# Substitutions in a minibinder against an Arthrobacter DUF7793 protein

The target is a DUF7793 domain-containing protein from Arthrobacter: MSDQFTAHRTDHVLYLHWARGAEITLPLAVEAARILEGLAGGEILPLIVVMGGIDGVAIRARMGMNAYRGFARVALVGDGPVDEVLAGFAHASATSTHYFTSESQALAWIRDSGDDSEESAA

The starting design is a 71-residue minibinder: SEEALDEMVLRMQLSEQELVNKGKAVYRTLKALGFSQKTIEDAVFKFLRVFLGASKKRAEKVTKEVMKEMN

Predicted complex (target, then binder):
Amino acid sequence: MSDQFTAHRTDHVLYLHWARGAEITLPLAVEAARILEGLAGGEILPLIVVMGGIDGVAIRARMGMNAYRGFARVALVGDGPVDEVLAGFAHASATSTHYFTSESQALAWIRDSGDDSEESAA
Amino acid sequence: SEEALDEMVLRMQLSEQELVNKGKAVYRTLKALGFSQKTIEDAVFKFLRVFLGASKKRAEKVTKEVMKEMN
């Protein structure tokens, strides 16, 4: 059993937390996706990925994650403003992906985008 | 398939010079924002390792080159 990540679902949002110091390999990314797909229960849900403390992502894992289409949108959560700048230089995913420095900001973005289809209060 | 993914990886690997050029862009941006040389060096390395997927050996080599050329 890999202890490199945890995954859970709360209120129709998927969460993936990478352990600090993790090296993300393709097999680990596939395992995480399989668990997240199970939690989704056939729905296409938004995903929050906490990844600020990881040590690296193998190129095969990076290519696989960029090609994956199982989530409505992805919020990546890093450790601070440096990570936000780095993410700006590395866009490559076809899925709507945004970078945040906190989980609360990521969740707010997800809920604003997903729940604002309610009827207008005019 | 794994064979298709391996082939795509080979085709999409950035050259050492391309990695240096991207690292220089990161350096310049963080320098303009006022970050220290140590923070910039760590950020360039992390960029290559985490966001571009470069091996540790390549990331170390390219980071040293960026810091030398931009200092």

The site has two main parts. One target helix presents I59, R60 and M63 to the binder's first helix. A mostly hydrophobic stretch, including V82, V85, L86 and F89, meets the second and third helices, and the third also reaches target loop residues such as E23 and V57.

All structures and binding outcomes here are computed predictions, not measurements. Each trial is compared with the incumbent, the best design so far, and its substitutions carry forward only if it ranks higher.

## Trial 1: V26M and K46N

Would V to M at position 26, with K to N at position 46, tighten or loosen the grip on the target?

Result: Loosen it, the prediction says. In the incumbent, V26 rests against target L86 and F89, while K46 forms a salt bridge with target D83. Neutral asparagine cannot supply that charge, but the variant has no reliable pose, and neither substitution can be singled out.

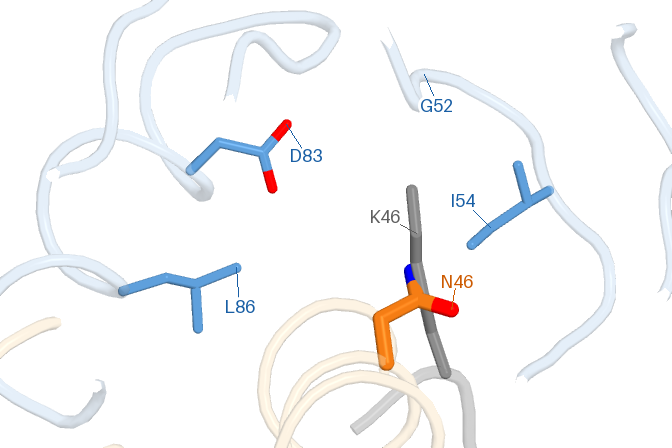
K to N at position 46, old side chain gray and new orange, with target G52, I54, D83 and L86 in blue. The close-ups each come from a single predicted structure, whose polar contacts are dashed; only those that persist from model to model count as bonds in the text.

## Trial 2: R49Y

What is the net effect on binding of R to Y at position 49?

Result: A predicted net loss. R49, on the binder's third helix, pairs with target E23 and lies against target G56. Tyrosine lacks the positive charge, a plausible cost, though the variant's placement is uncertain.

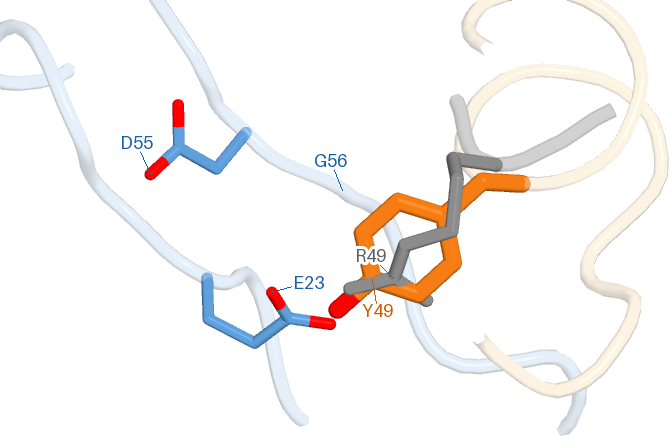
R to Y at position 49, overlaid on the earlier pose, with target E23, D55 and G56.

## Trial 3: R49V

Does R to V at position 49 give the target a stronger partner?

Result: No, a weaker one is predicted. No dependable pose emerges, but valine has neither the reach nor the charge to pair with target E23.

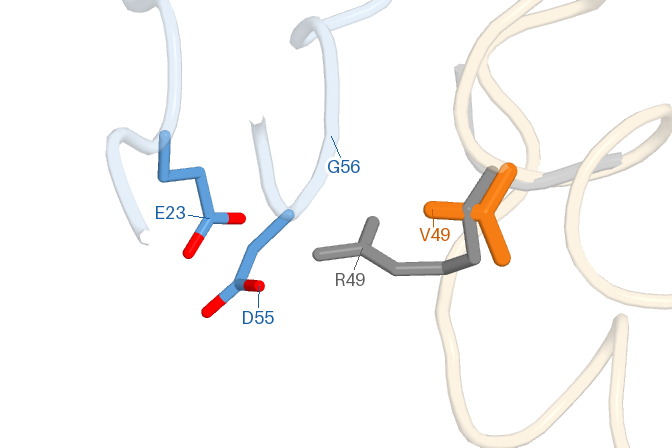
R to V at position 49, with target E23, D55 and G56.

## Trial 4: V26W

Would V to W at position 26 tighten or loosen the grip?

Result: Loosen it, as modelled. This second-helix valine fits against target L86 and F89. Tryptophan may be too bulky there, although the pose is too uncertain to show a clash.

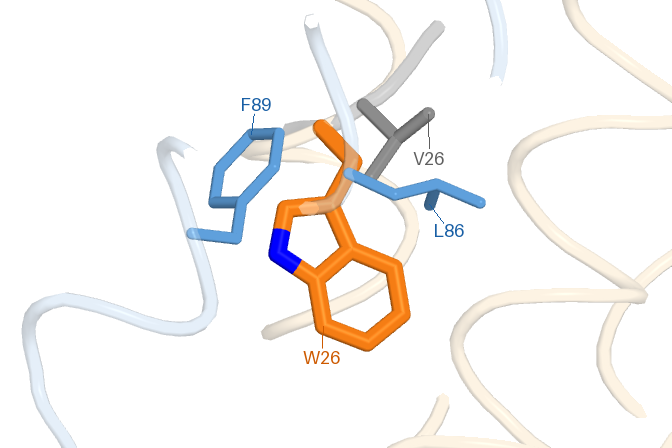
V to W at position 26, with target L86 and F89.

## Trial 5: T29M

What does T to M at position 29 do to binding overall?

Result: No net effect is predicted. Both side chains reach target F89 from the second helix, so methionine's extra length appears to add little.

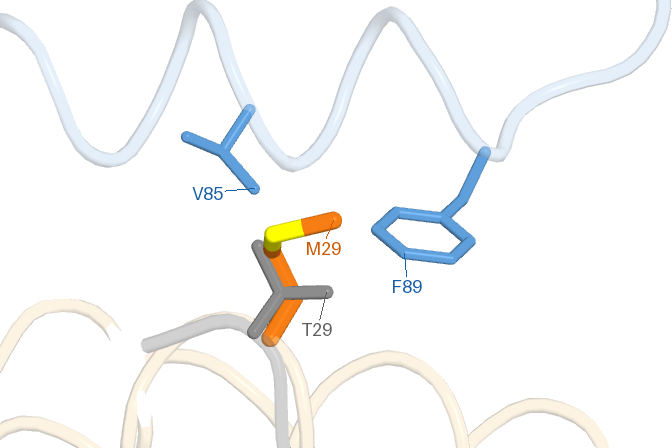
T to M at position 29, with target V85 and F89.

## Trial 6: L5Y and R49I

Does L to Y at position 5, with R to I at position 49, make a stronger partner?

Result: No, a weaker one is expected. The incumbent's L5 touches target L26 and M63, and the variant cannot be placed confidently. Removing the charge opposite target E23 could explain the loss, leaving tyrosine's effect unknown.

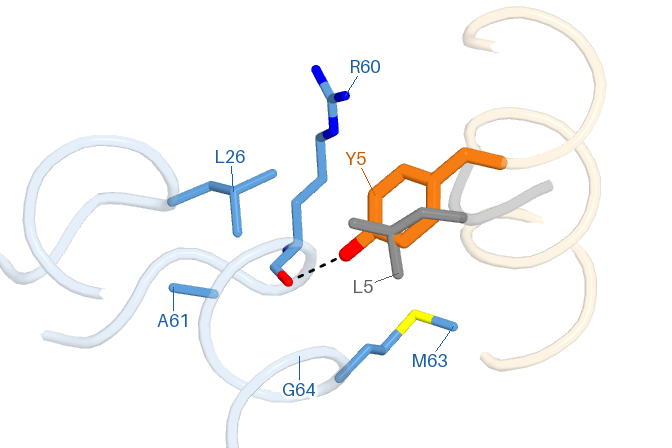
L to Y at position 5, with target L26, R60 and M63.

## Trial 7: R49N

Would R to N at position 49 tighten or loosen the grip?

Result: Loosen it, by prediction, with no trustworthy pose. Polar asparagine falls short as the aromatic and aliphatic replacements do, suggesting that target E23 favors a long, positive partner.

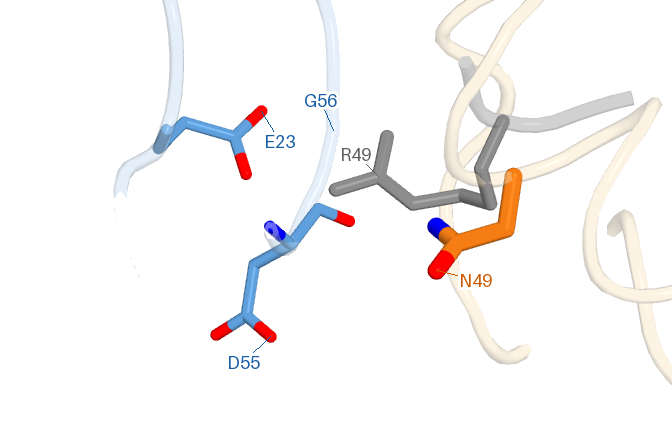
R to N at position 49, with target E23, D55 and G56.

## Trial 8: A25L

What is the net effect of A to L at position 25?

Result: Essentially none on computed binding. Alanine on the second helix already touches target F89, and the larger leucine finds no additional partner.

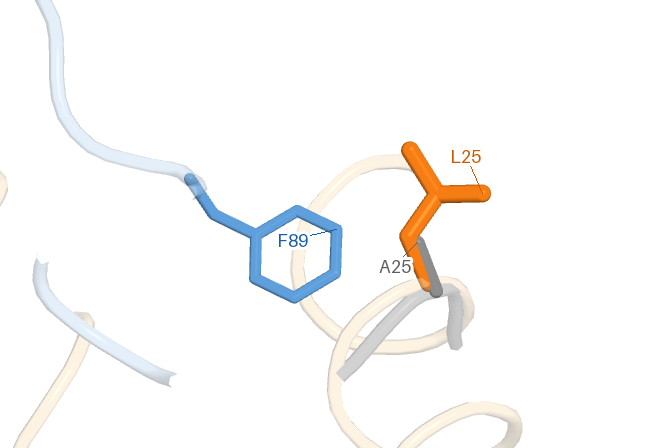
A to L at position 25, with target F89.

## Trial 9: V9I

Does V to I at position 9 give the target a stronger partner?

Result: Yes, a stronger predicted partner, and the new incumbent. Both residues sit against target I59, R60 and M63, so isoleucine's extra carbon may fill the same space more snugly. Nearby on the first helix, binder L5 shifts from target L26 to R60.

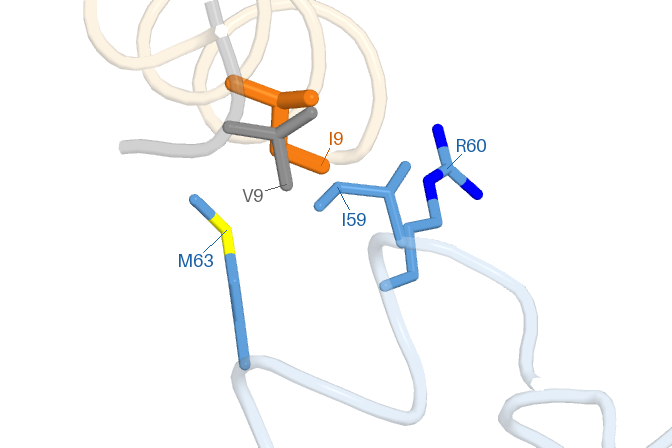
V to I at position 9, with target I59, R60 and M63.

## Trial 10: A43G and F51Y

Would A to G at position 43, with F to Y at position 51, tighten or loosen the grip?

Result: Tighten it, as modelled, and both third-helix substitutions carry forward. Glycine only grazes target L86, where alanine made firm contact, and binder V26 also leaves that residue. Tyrosine keeps phenylalanine's contacts with target L86, A87 and A90 and adds M51, while those with target Y99 and R62 drop out in this structure. The helix may settle differently, but neither substitution is tested alone.

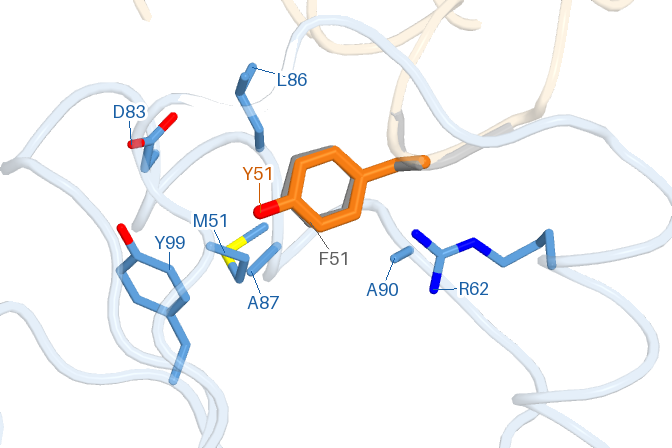
F to Y at position 51, with target M51, L86, A87, A90 and Y99.

## Trial 11: E2V and V26A

What is the net effect of E to V at position 2, with V to A at position 26?

Result: A large predicted loss in binding. Binder position 2 gives up its salt bridge to target R60, and alanine scarcely reaches target F89, which valine covered. Both parts of the site lose contact, so either substitution could be responsible.

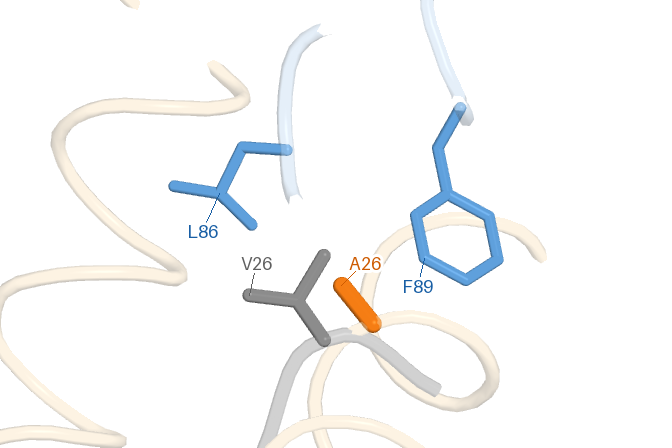
V to A at position 26, with target L86 and F89.

## Trial 12: L14Y

Does L to Y at position 14 make a stronger partner?

Result: Yes, by prediction, and it becomes the incumbent. Leucine in this binder loop makes no consistent target contact, whereas tyrosine brushes target I59 and H91. Binder G53 also gains a backbone hydrogen bond with target I59, so the benefit may be partly indirect.

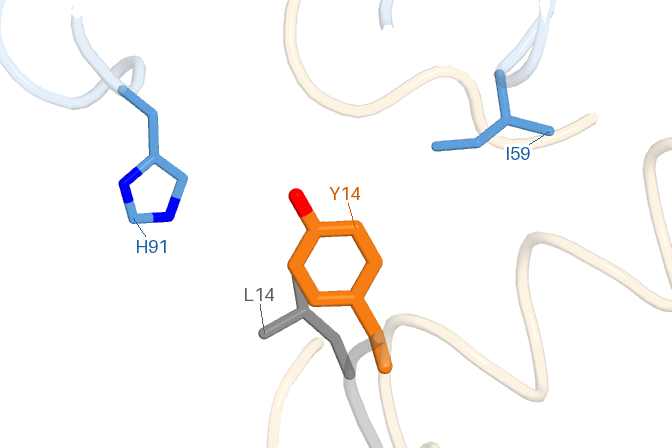
L to Y at position 14, with target I59 and H91.

## Trial 13: D6E and T29P

Would D to E at position 6, with T to P at position 29, tighten or loosen the grip?

Result: Likely neither, as computed. Glutamate preserves the salt bridge to target R60 and adds a hydrogen bond to the target's I59 backbone, while binder L5 loses touch with R60. Proline, often disruptive in helices, retains threonine's contacts with target V85 and F89. Neither substitution is kept.

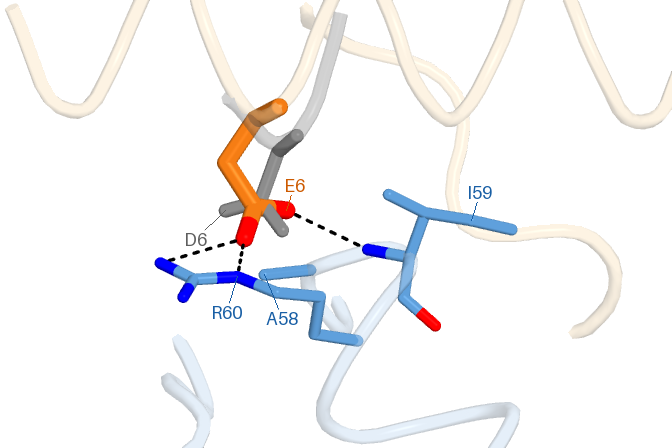
D to E at position 6, with target A58, I59 and R60.

## Trial 14: E2D and I9L

What is the net effect of E to D at position 2, with I to L at position 9?

Result: A net loss in predicted binding. Aspartate still pairs with target R60, but binder positions 9 and 10 both lose target I59. That hints that side-chain branching matters at position 9, though the trial does not isolate it.

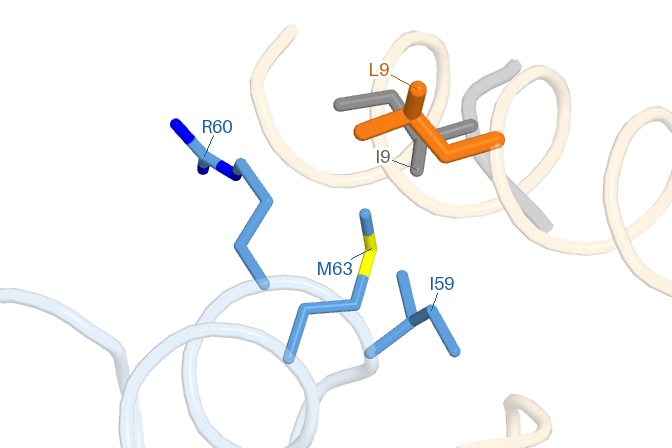
I to L at position 9, with target I59, R60 and M63.

## Trial 15: L52I

Does L to I at position 52 give the target a stronger partner?

Result: Yes, a stronger one is predicted, and it takes over as incumbent. Both third-helix residues only skim target I59, with isoleucine also brushing target R62. Binder Y14 settles against I59, while binder K46 loses a hydrogen bond to target G52. These contacts do not clearly explain the gain.

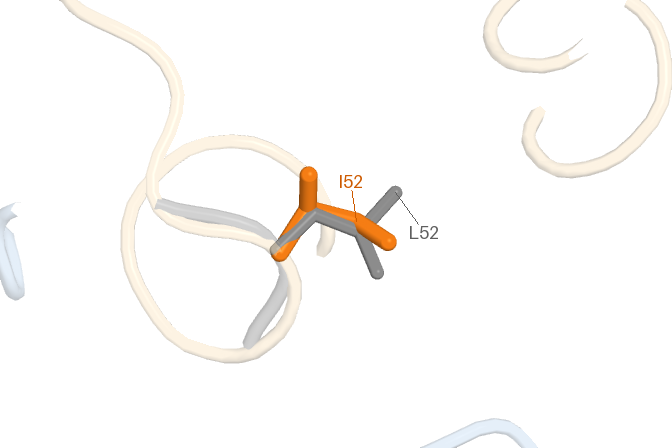
L to I at position 52, with no target residue close enough to draw.

## Trial 16: D6P

Would D to P at position 6 tighten or loosen the grip?

Result: Loosen it greatly, the prediction says. Aspartate holds target R60 through a salt bridge and a hydrogen bond to its backbone. Proline makes neither and may distort the first helix: binder E2 also loses its bridge to R60, and binder Q13 and Y14 come away from target I59.

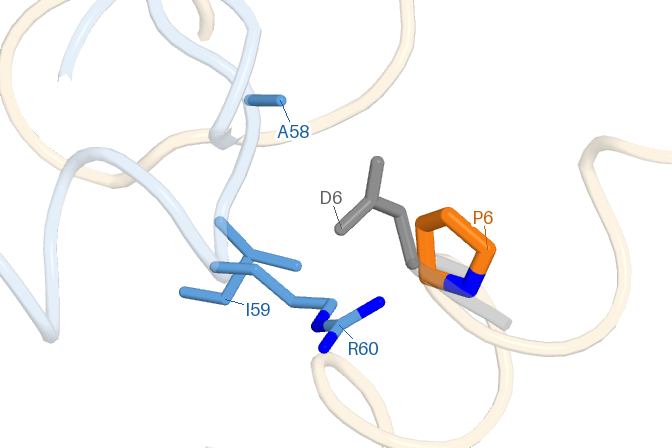
D to P at position 6, with target A58, I59 and R60.

## Trial 17: E2Q

What is the net effect of E to Q at position 2?

Result: No net change in binding is expected. A hydrogen bond replaces the salt bridge to target R60, suggesting that a neutral polar contact suffices here.

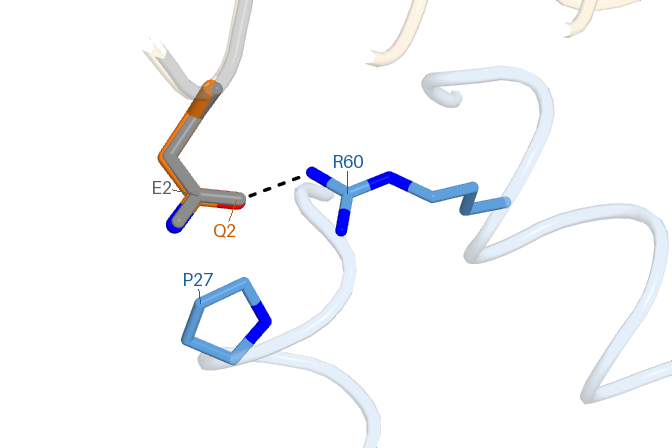
E to Q at position 2, with target P27 and R60.

## Trial 18: D6F

Does D to F at position 6 make a stronger partner?

Result: No, a far weaker one is predicted. Phenylalanine forfeits aspartate's bonds to target R60 and finds no stable contact of its own, while binder L5 and Q13 lose target R60 and I59, respectively. As with proline, the missing carboxylate is a likely cause.

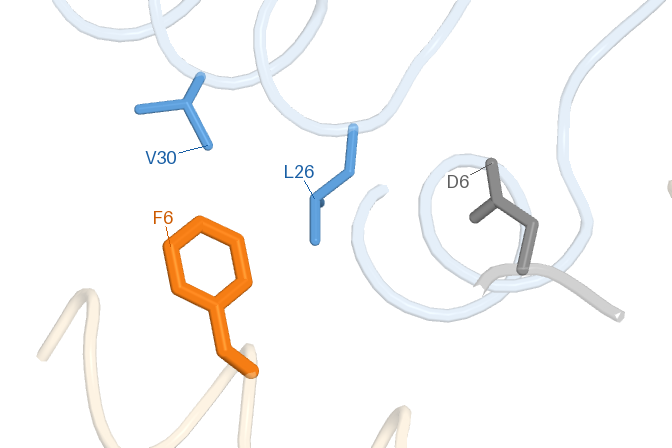
D to F at position 6, with the old binder overlaid on the new pose near target L26 and V30.

## The best design

The top-ranked design comes from trial 15 and combines V9I, L14Y, A43G, F51Y and L52I. Its predicted binding is far better than the starting design's, and its interface is modelled with confidence.

Its sequence: SEEALDEMILRMQYSEQELVNKGKAVYRTLKALGFSQKTIEDGVFKFLRVYIGASKKRAEKVTKEVMKEMN

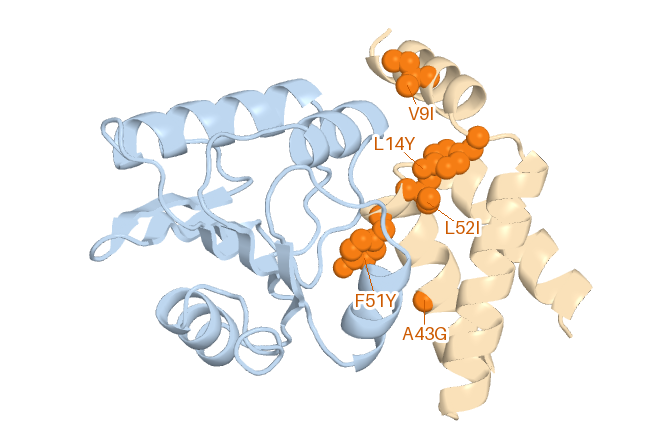
The final complex, target pale blue and binder pale orange, with side chains that differ from the start as orange spheres.

## What this target wants from a binder

The predictions favor an acidic side chain at binder position 6, facing target R60, and arginine at position 49, facing target E23. Position 2 can be acidic or neutral and polar. Binder K46 adds a salt bridge to target D83, though its value is not isolated.

Hydrophobic fit appears to matter more than bulk. The favored design has isoleucine at position 9 against target I59, valine at 26 against target F89, and aromatic rings at 47 and 51 over target L86. Tyrosine at 51 is supported only together with glycine at 43. At the margins, the predictions prefer isoleucine at 52 and tyrosine at 14, which hydrogen-bonds to target H91 in the final model.

The larger side chains tried at 25 and 29 bring no predicted gain. The predictions argue against proline or phenylalanine at 6, tryptophan at 26, and uncharged replacements for arginine at 49.